Substitutions in a minibinder against a Streptomyces PEP-utilising enzyme domain

The binder covers a patch near the C-terminus of its target, where the edge of a β-strand lies beside short helices. The target is a PEP-utilising enzyme C-terminal domain-containing protein from Streptomyces sp. ISL-100, and the sequence shown may be just one domain of it. All structures here are models, and all effects on binding are predicted from them rather than measured.

Target: MSLPFINDERELDQVFDALAVEHPDAWGVFVETPAAVDRLPQMLGRGISAVNVGTKDLVQFILAADRLNRDAAHFYDTQHASVLGALERVVRTGSAHGVRAKVFSLAQDLDCYRAVLPADTEYMICAHELTQCTDDSPPEEP

Starting binder, 67 residues: PPLSRRLLRLLRRILRRLPGPESLVVIIRNAGDGDRIIVTITNYDDPDGNPIATLEINLDDDDVELL

Modelled complex:
């Protein structure tokens, strides 16, 4: 089970105390803010076993973008150098603690991310993004 | 090494035949020294659980093996 929007080890401790968690290694976090990128080593020190990058939200916080607000949507750039640097930092931090990070990715970002990030990175693509991005060509059938 | 358009078309075809594709996630990782990839189709709520399908794909020749 992975906790969303955890910024640091103090918030993680508060949730674990509130839920009376006895086995931190059954839990993970979503890294979705710059604070979580910075504090990831301390969160891993609590014995969690999963790191997932909530890339859409991380992009918005890094670039002060809002993909759902017309006035701020043009700042949204999943391939921005600062985003790539944050993604690389999360993956390398995970690896240093024996945890293989999973990075949520758009299909269109895979080639860019795979060229930059360490080879042990895992990518997660929501299936609806693959099925919704098809052009209007007739579907192939066996 | 870029993913082939043929790989993405194959994945779209598979996903459209599965019930409830909105609950599914595709996990992509390297296998070995980077000439092969492993593609896992699984549930969004339990991506580390039992997969629905696992494919091994050779990037050099578009060969696909169901695991």
């Amino acid at each position: 089970m992975s906790l969303p929007f955890i910024n640091d080890e103090r918030e993680l401790d508060q949730v674990f105390d509130a839920l009376a968690v006895e086995h931190p290694d059954a839990w993970g976090v979503f890294v979705e803010t710059p604070a979580a990128v910075d504090r990831l080593p301390q969160m891993l020190g609590r014995g969690i076993s999963a790191v997932n990058v909530g890339t859409k939200d991380l992009v918005q916080f890094i670039l002060a973008a809002d993909r759902l607000n017309r006035d701020a949507a043009h700042f949204y750039d999943t391939q921005h150098a600062s985003v790539l640097g944050a993604l690389e930092r999360v993956v390398r931090t995970g690896s240093a603690h024996g945890v293989r990070a999973k990075v949520f990715s758009l299909a269109q970002d895979l080639d860019c991310y795979r060229a930059v990030l360490p080879a042990d990175t895992e990518y997660m693509i929501c299936a609806h993004e693959l099925t919704q991005c098809t052009d209007d060509s007739p579907p192939e059938e066996p | 090494p870029p993913l082939s358009r043929r790989l993405l078309r194959l994945l779209r075809r598979i996903l459209r035949r599965l019930p409830g594709p909105e609950s599914l996630v595709v996990i992509i990782r390297n296998a070995g020294d980077g000439d092969r990839i492993i593609v896992t189709i699984t549930n969004y709520d339990d991506p580390d659980g039992n997969p629905i399908a696992t494919l091994e794909i050779n990037l050099d020749d578009d060969d696909v093996e169901l695991l």

In the starting model, the binder's first strand pairs with the target's edge strand, with backbone hydrogen bonds to target Y123, I125 and A127. The binder's first helix lies over target L130, and a binder loop reaches target K102, F104 and M124. Every substitution is made in the binder, and each step is compared with the reference, the best design up to that point.

Step 1. L3V with R29L is predicted to diminish binding. In the helix, valine loses the leucine's faint contact with target L110. On the strand, R29 lies against target E122 and near the similarly charged R100, while L29 touches both of these and D120. Placing a hydrocarbon among charged residues may be costly, but either substitution could be responsible.

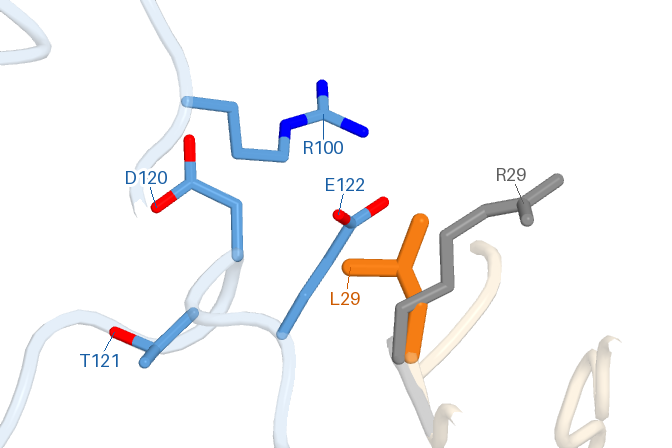
Binder R29L beside target R100, D120 and E122, with the old side chain in gray, the new one in orange and target residues in blue. Dashes in these pictures mark polar contacts in a single prediction; the text goes by what most predictions agree on, which may be fewer bonds.

Step 2. V26W gives a far poorer predicted binder. V26 hydrogen-bonds through its backbone to target I125 and rests its side chain on L130. With tryptophan, the binder cannot be placed reliably on the target. The double ring is probably too large for this spot in the middle of the strand pairing.

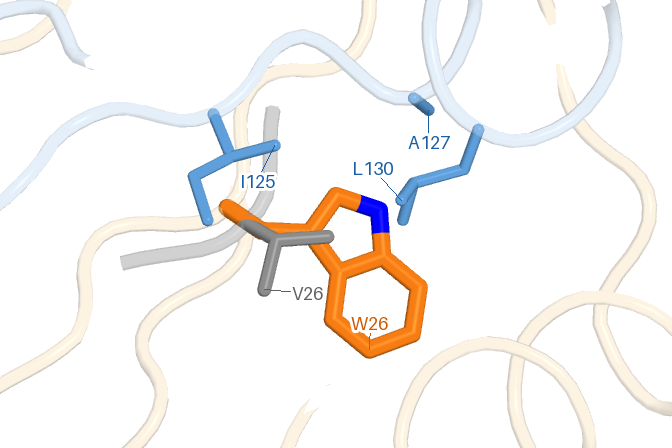
Binder V26W with target I125, A127 and L130.

Step 3. Together, V25I and P47W are predicted to boost binding. The original strand valine and loop proline each contact target M124. Both replacements keep that contact and add target F104, and I25 also reaches I125. Larger nonpolar side chains plausibly cover this hydrophobic patch more fully, though their separate contributions are unknown. Both are carried forward in the new reference.

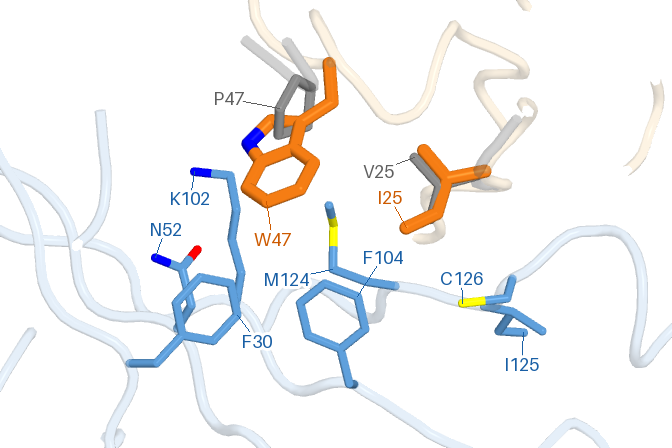
Binder V25I and P47W with target F104, M124, I125 and their neighbours.

Step 4. Combining R29N and D48Q makes a poorer predicted binder. N29 forms a hydrogen bond to target E122 but has no positive charge to offer it. In the loop, D48 only grazes target K102 in the reference, and Q48 instead brushes the target's N-terminus. Binder I25 and W47 both lose target F104, which may contribute to the decline.

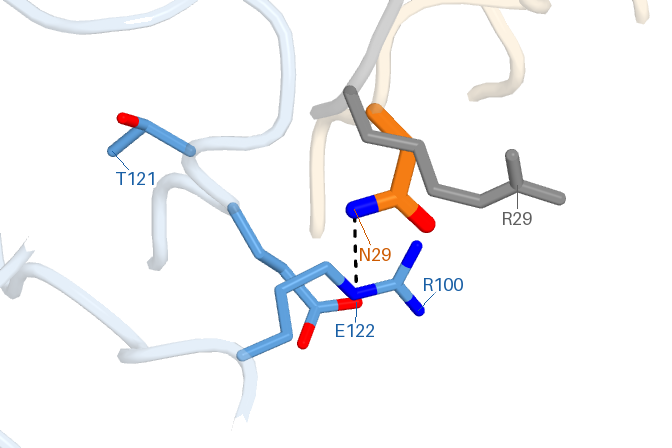
Binder R29N with target R100, T121 and E122.

Step 5. V26F leaves predicted binding about the same. Phenylalanine preserves the backbone bond to target I125 and the contact with L130, while small gains and losses appear elsewhere. The site seems to accept a single ring, though not the larger tryptophan, and the reference keeps its valine.

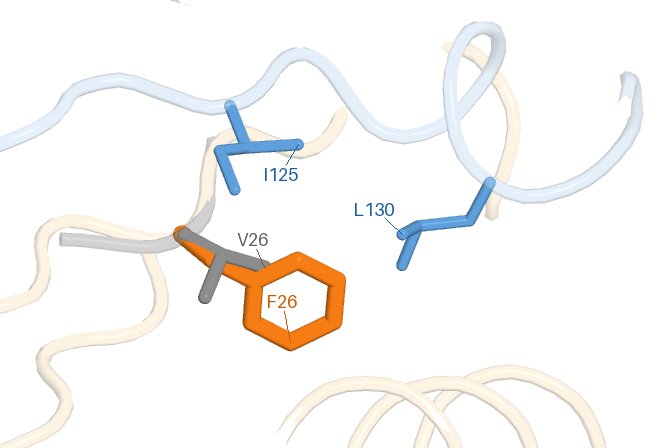
Binder V26F with target I125 and L130.

Step 6. Predicted binding hardly changes with I28V and R29K. V28 retains the backbone bond to target Y123, and K29 lies against E122 as the arginine does, without the close approach to R100. Lysine is also long and positive, which may be why the pair is tolerated. Neither substitution is kept.

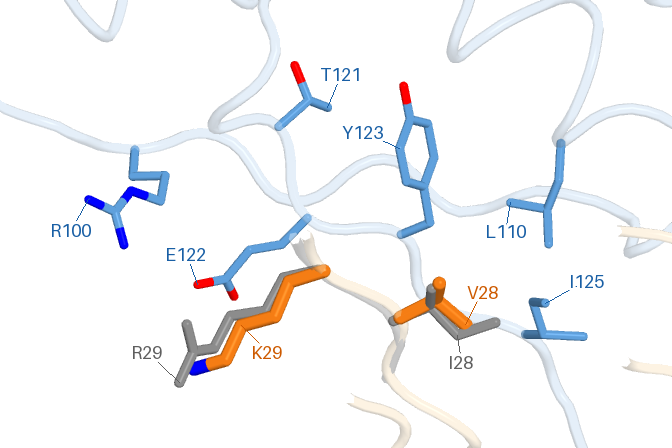
Binder I28V and R29K with target R100, E122, Y123 and I125.

Step 7. Y44M is neutral for predicted binding. In the reference, this loop tyrosine makes only marginal contact with target F104 and C126. Methionine settles more firmly against C126, but that brings no evident advantage, and Y44 stays.

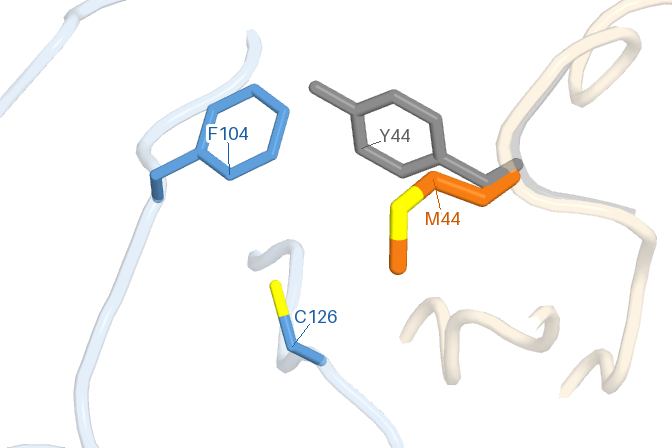
Binder Y44M with target F104 and C126.

Step 8. With L8R, the design is a better predicted binder. The helix leucine only skims target L130 in the reference. Arginine lies against L130 and also hydrogen-bonds to the backbone of target E129, although binder R12 gives up its own hold on L130. A long hydrocarbon stem with a polar tip appears to suit a site where a nonpolar side chain adjoins an exposed backbone. R8 joins the reference.

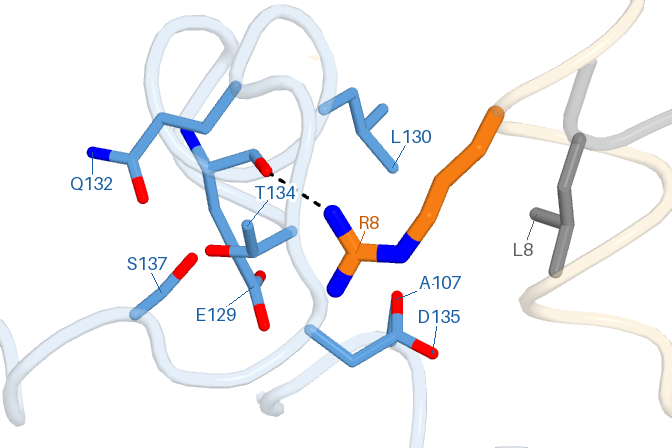
Binder L8R with target A107, E129, L130 and nearby residues.

Step 9. N58R is predicted to diminish binding. This position is on the binder's third strand, and neither side chain keeps up any contact with the target. Contacts elsewhere shift in both directions and do not explain the result.

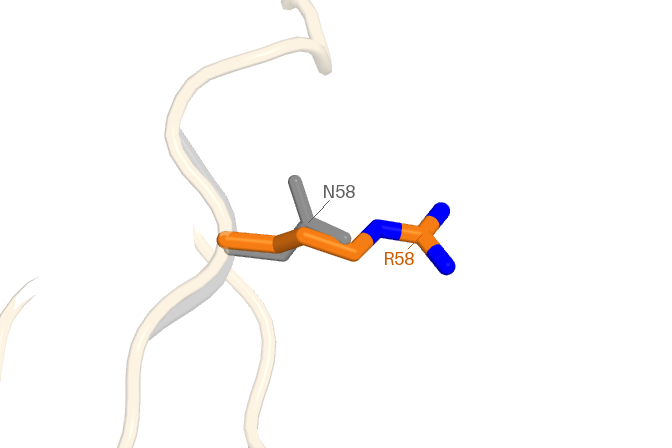
Binder N58R, with no target residue near enough to be drawn.

Step 10. L7Y also yields a poorer predicted binder. The helix leucine lightly touches target L110 and L130, whereas tyrosine finds no lasting contact. Binder R8 loses both its bond to E129 and its contact with L130, and S4 leaves target A107. The bulky ring may alter how the helix sits.

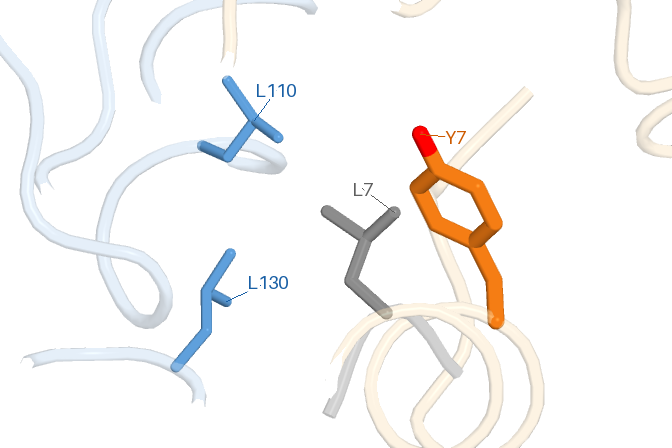
Binder L7Y with target L110 and L130.

Step 11. S4M has little effect on predicted binding. Like the serine, methionine contacts target A107 from the start of the helix, and it adds a backbone hydrogen bond to target D111. The extra contact brings no clear benefit, so S4 remains.

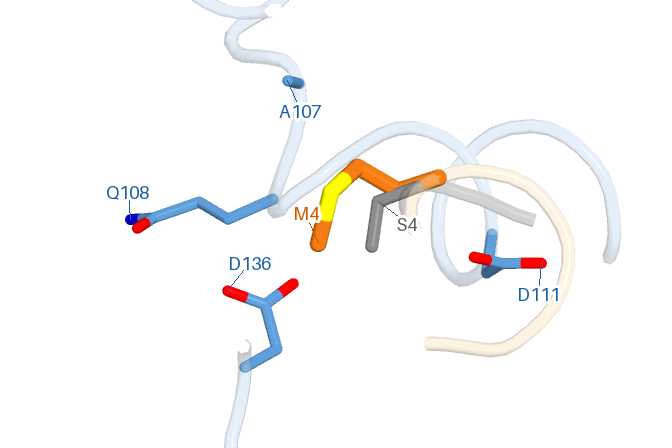
Binder S4M with target A107, Q108 and D111.

Step 12. Predicted binding is diminished by R12K. The helix arginine makes only a glancing contact with target L130, while lysine lies against T131 and forms a salt bridge with D135. The contacts do not account for the decline, which shows that an added salt bridge need not improve a design.

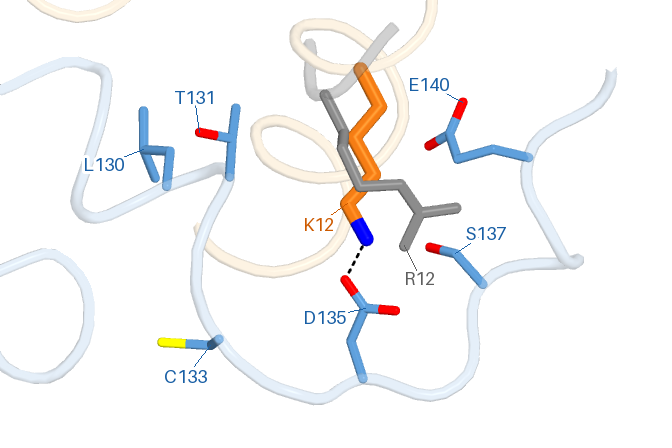
Binder R12K with target L130, T131 and D135.

Step 13. R29F is predicted to diminish binding sharply. The ring still touches target E122 but cannot complement its charge, and in the helix, binder R8 loses its bond to E129. Designs with leucine or asparagine here also fare worse, while the one with lysine holds level. Although those carry second substitutions, the pattern suggests that position 29 needs a positive charge.

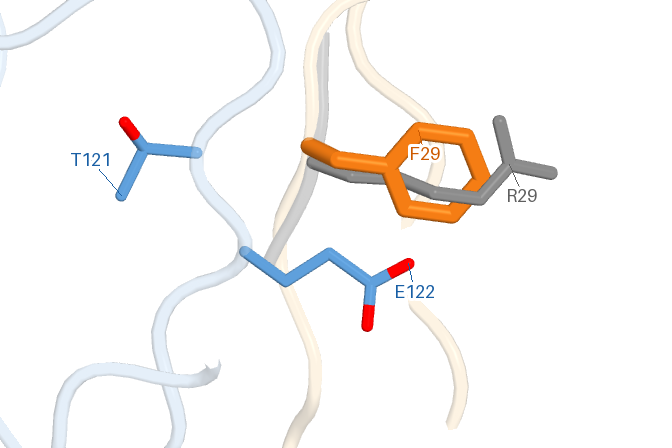
Binder R29F with target T121 and E122.

Step 14. The R8I variant is a poorer predicted binder. Isoleucine contacts target A107 and L130, but its side chain cannot make the arginine's hydrogen bond to the E129 backbone. As with the original leucine, nonpolar contact alone seems to be worth less than what arginine provides.

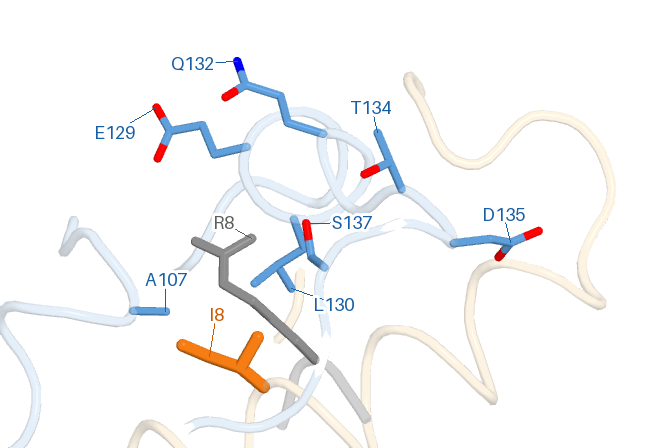
Binder R8I with target A107, E129 and L130.

Step 15. N30D with D60R is predicted to boost binding. At the end of the first strand, N30 hydrogen-bonds to target R114 and the backbone of A119, and D30 replaces these bonds with a salt bridge to R114. Loop position 60 stays clear of the target before and after. Elsewhere, binder R12 gains target T131 and W47 gains K102. The new charge pair is a plausible cause, but neither substitution is tested alone. Both enter the reference.

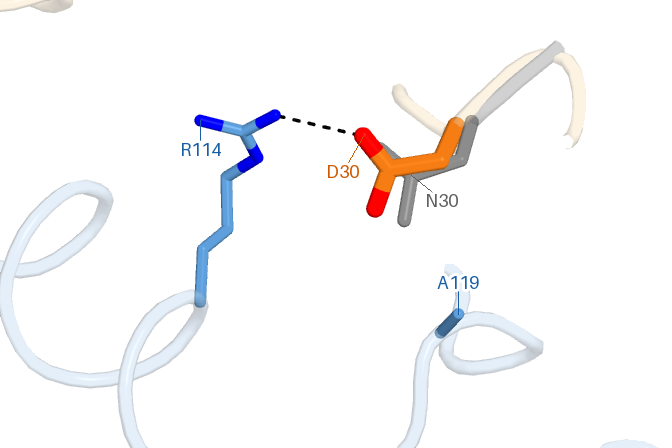
Binder N30D with target R114 and A119.

Step 16. A poorer predicted binder results from L15I and I28V. The helix leucine spans target A127, L130 and T131, but isoleucine reaches only T131. V28 keeps the backbone bond to Y123 and adds contact with target I125. Binder R8 also loses the salt bridge it makes to E129 in the current reference, and R16 loses a bond to the T131 backbone. Since I28V is tolerated alongside R29K in step 6, L15I is the likelier cause, though it is not isolated.

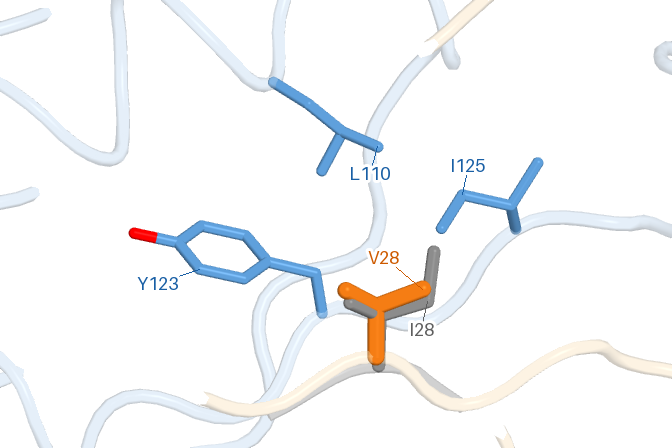
Binder I28V with target L110, Y123 and I125.

Step 17. Pairing R8Y with P21K is predicted to diminish binding. Tyrosine turns toward target A107 and L110 and hydrogen-bonds to the A107 backbone, giving up the arginine's contacts with E129 and L130. Loop position 21 only brushes target A127 and H128 with either residue. The decline fits the other results at position 8, but P21K may share in it.

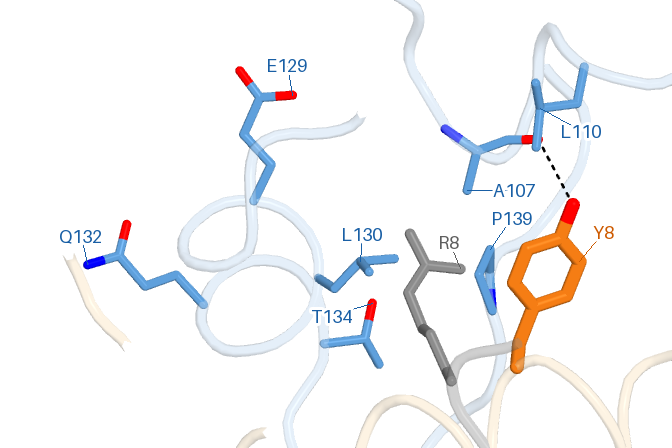
Binder R8Y with target A107, L110, E129 and L130.

Step 18. I27S makes the design a poorer predicted binder. The strand isoleucine lies across target E122 and M124. Serine still touches both and adds a hydrogen bond to E122, while binder I25 loses target C126 and R8 loses its salt bridge. The new bond probably fails to make up for the smaller nonpolar surface against M124.

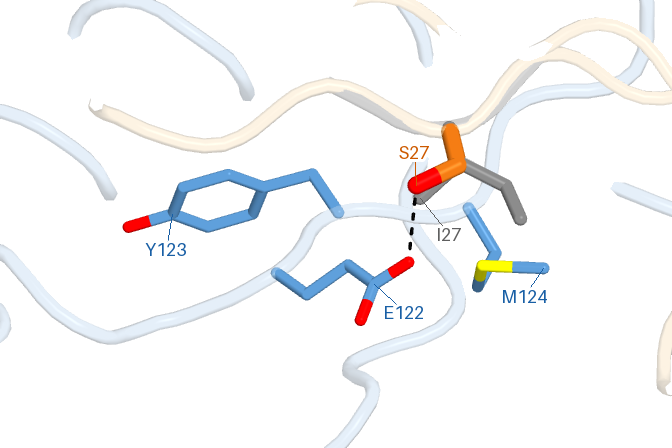
Binder I27S with target E122, Y123 and M124.

The best design overall is the reference from step 15, which carries L8R, V25I, N30D, P47W and D60R. It is a far better predicted binder than the starting design, and its interface is modelled with confidence.

Final binder: PPLSRRLRRLLRRILRRLPGPESLIVIIRDAGDGDRIIVTITNYDDWDGNPIATLEINLRDDDVELL

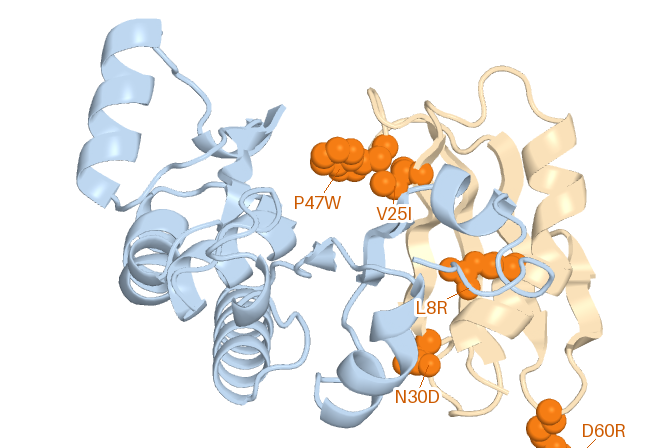
The whole final complex, with the target in pale blue, the binder in pale orange and the side chains that differ from the start as orange spheres.

Against this target, the predictions favor a binder strand whose positions 24, 26 and 28 pair by their backbones with target A127, I125 and Y123. Position 26 takes valine or phenylalanine against target L130, but not tryptophan. On the strand's other face, they favor substantial nonpolar side chains: binder I25 and I27 over target M124, joined by loop W47, which covers target F30, K102, F104 and M124. At the strand's end, the favored arrangement is arginine or possibly lysine at 29 beside target E122, and aspartate at 30 facing target R114, although the evidence for aspartate comes from a paired substitution.

In the binder helix, the predictions favor arginine at 8, where it reaches both target E129 and L130, along with leucine at 7 and 15 and arginine at 12. They give little reason to change positions 4 or 44. They argue against uncharged residues at 29, especially phenylalanine, and against tyrosine at 7, a purely nonpolar side chain at 8, serine at 27 and, for reasons that remain unclear, arginine at 58.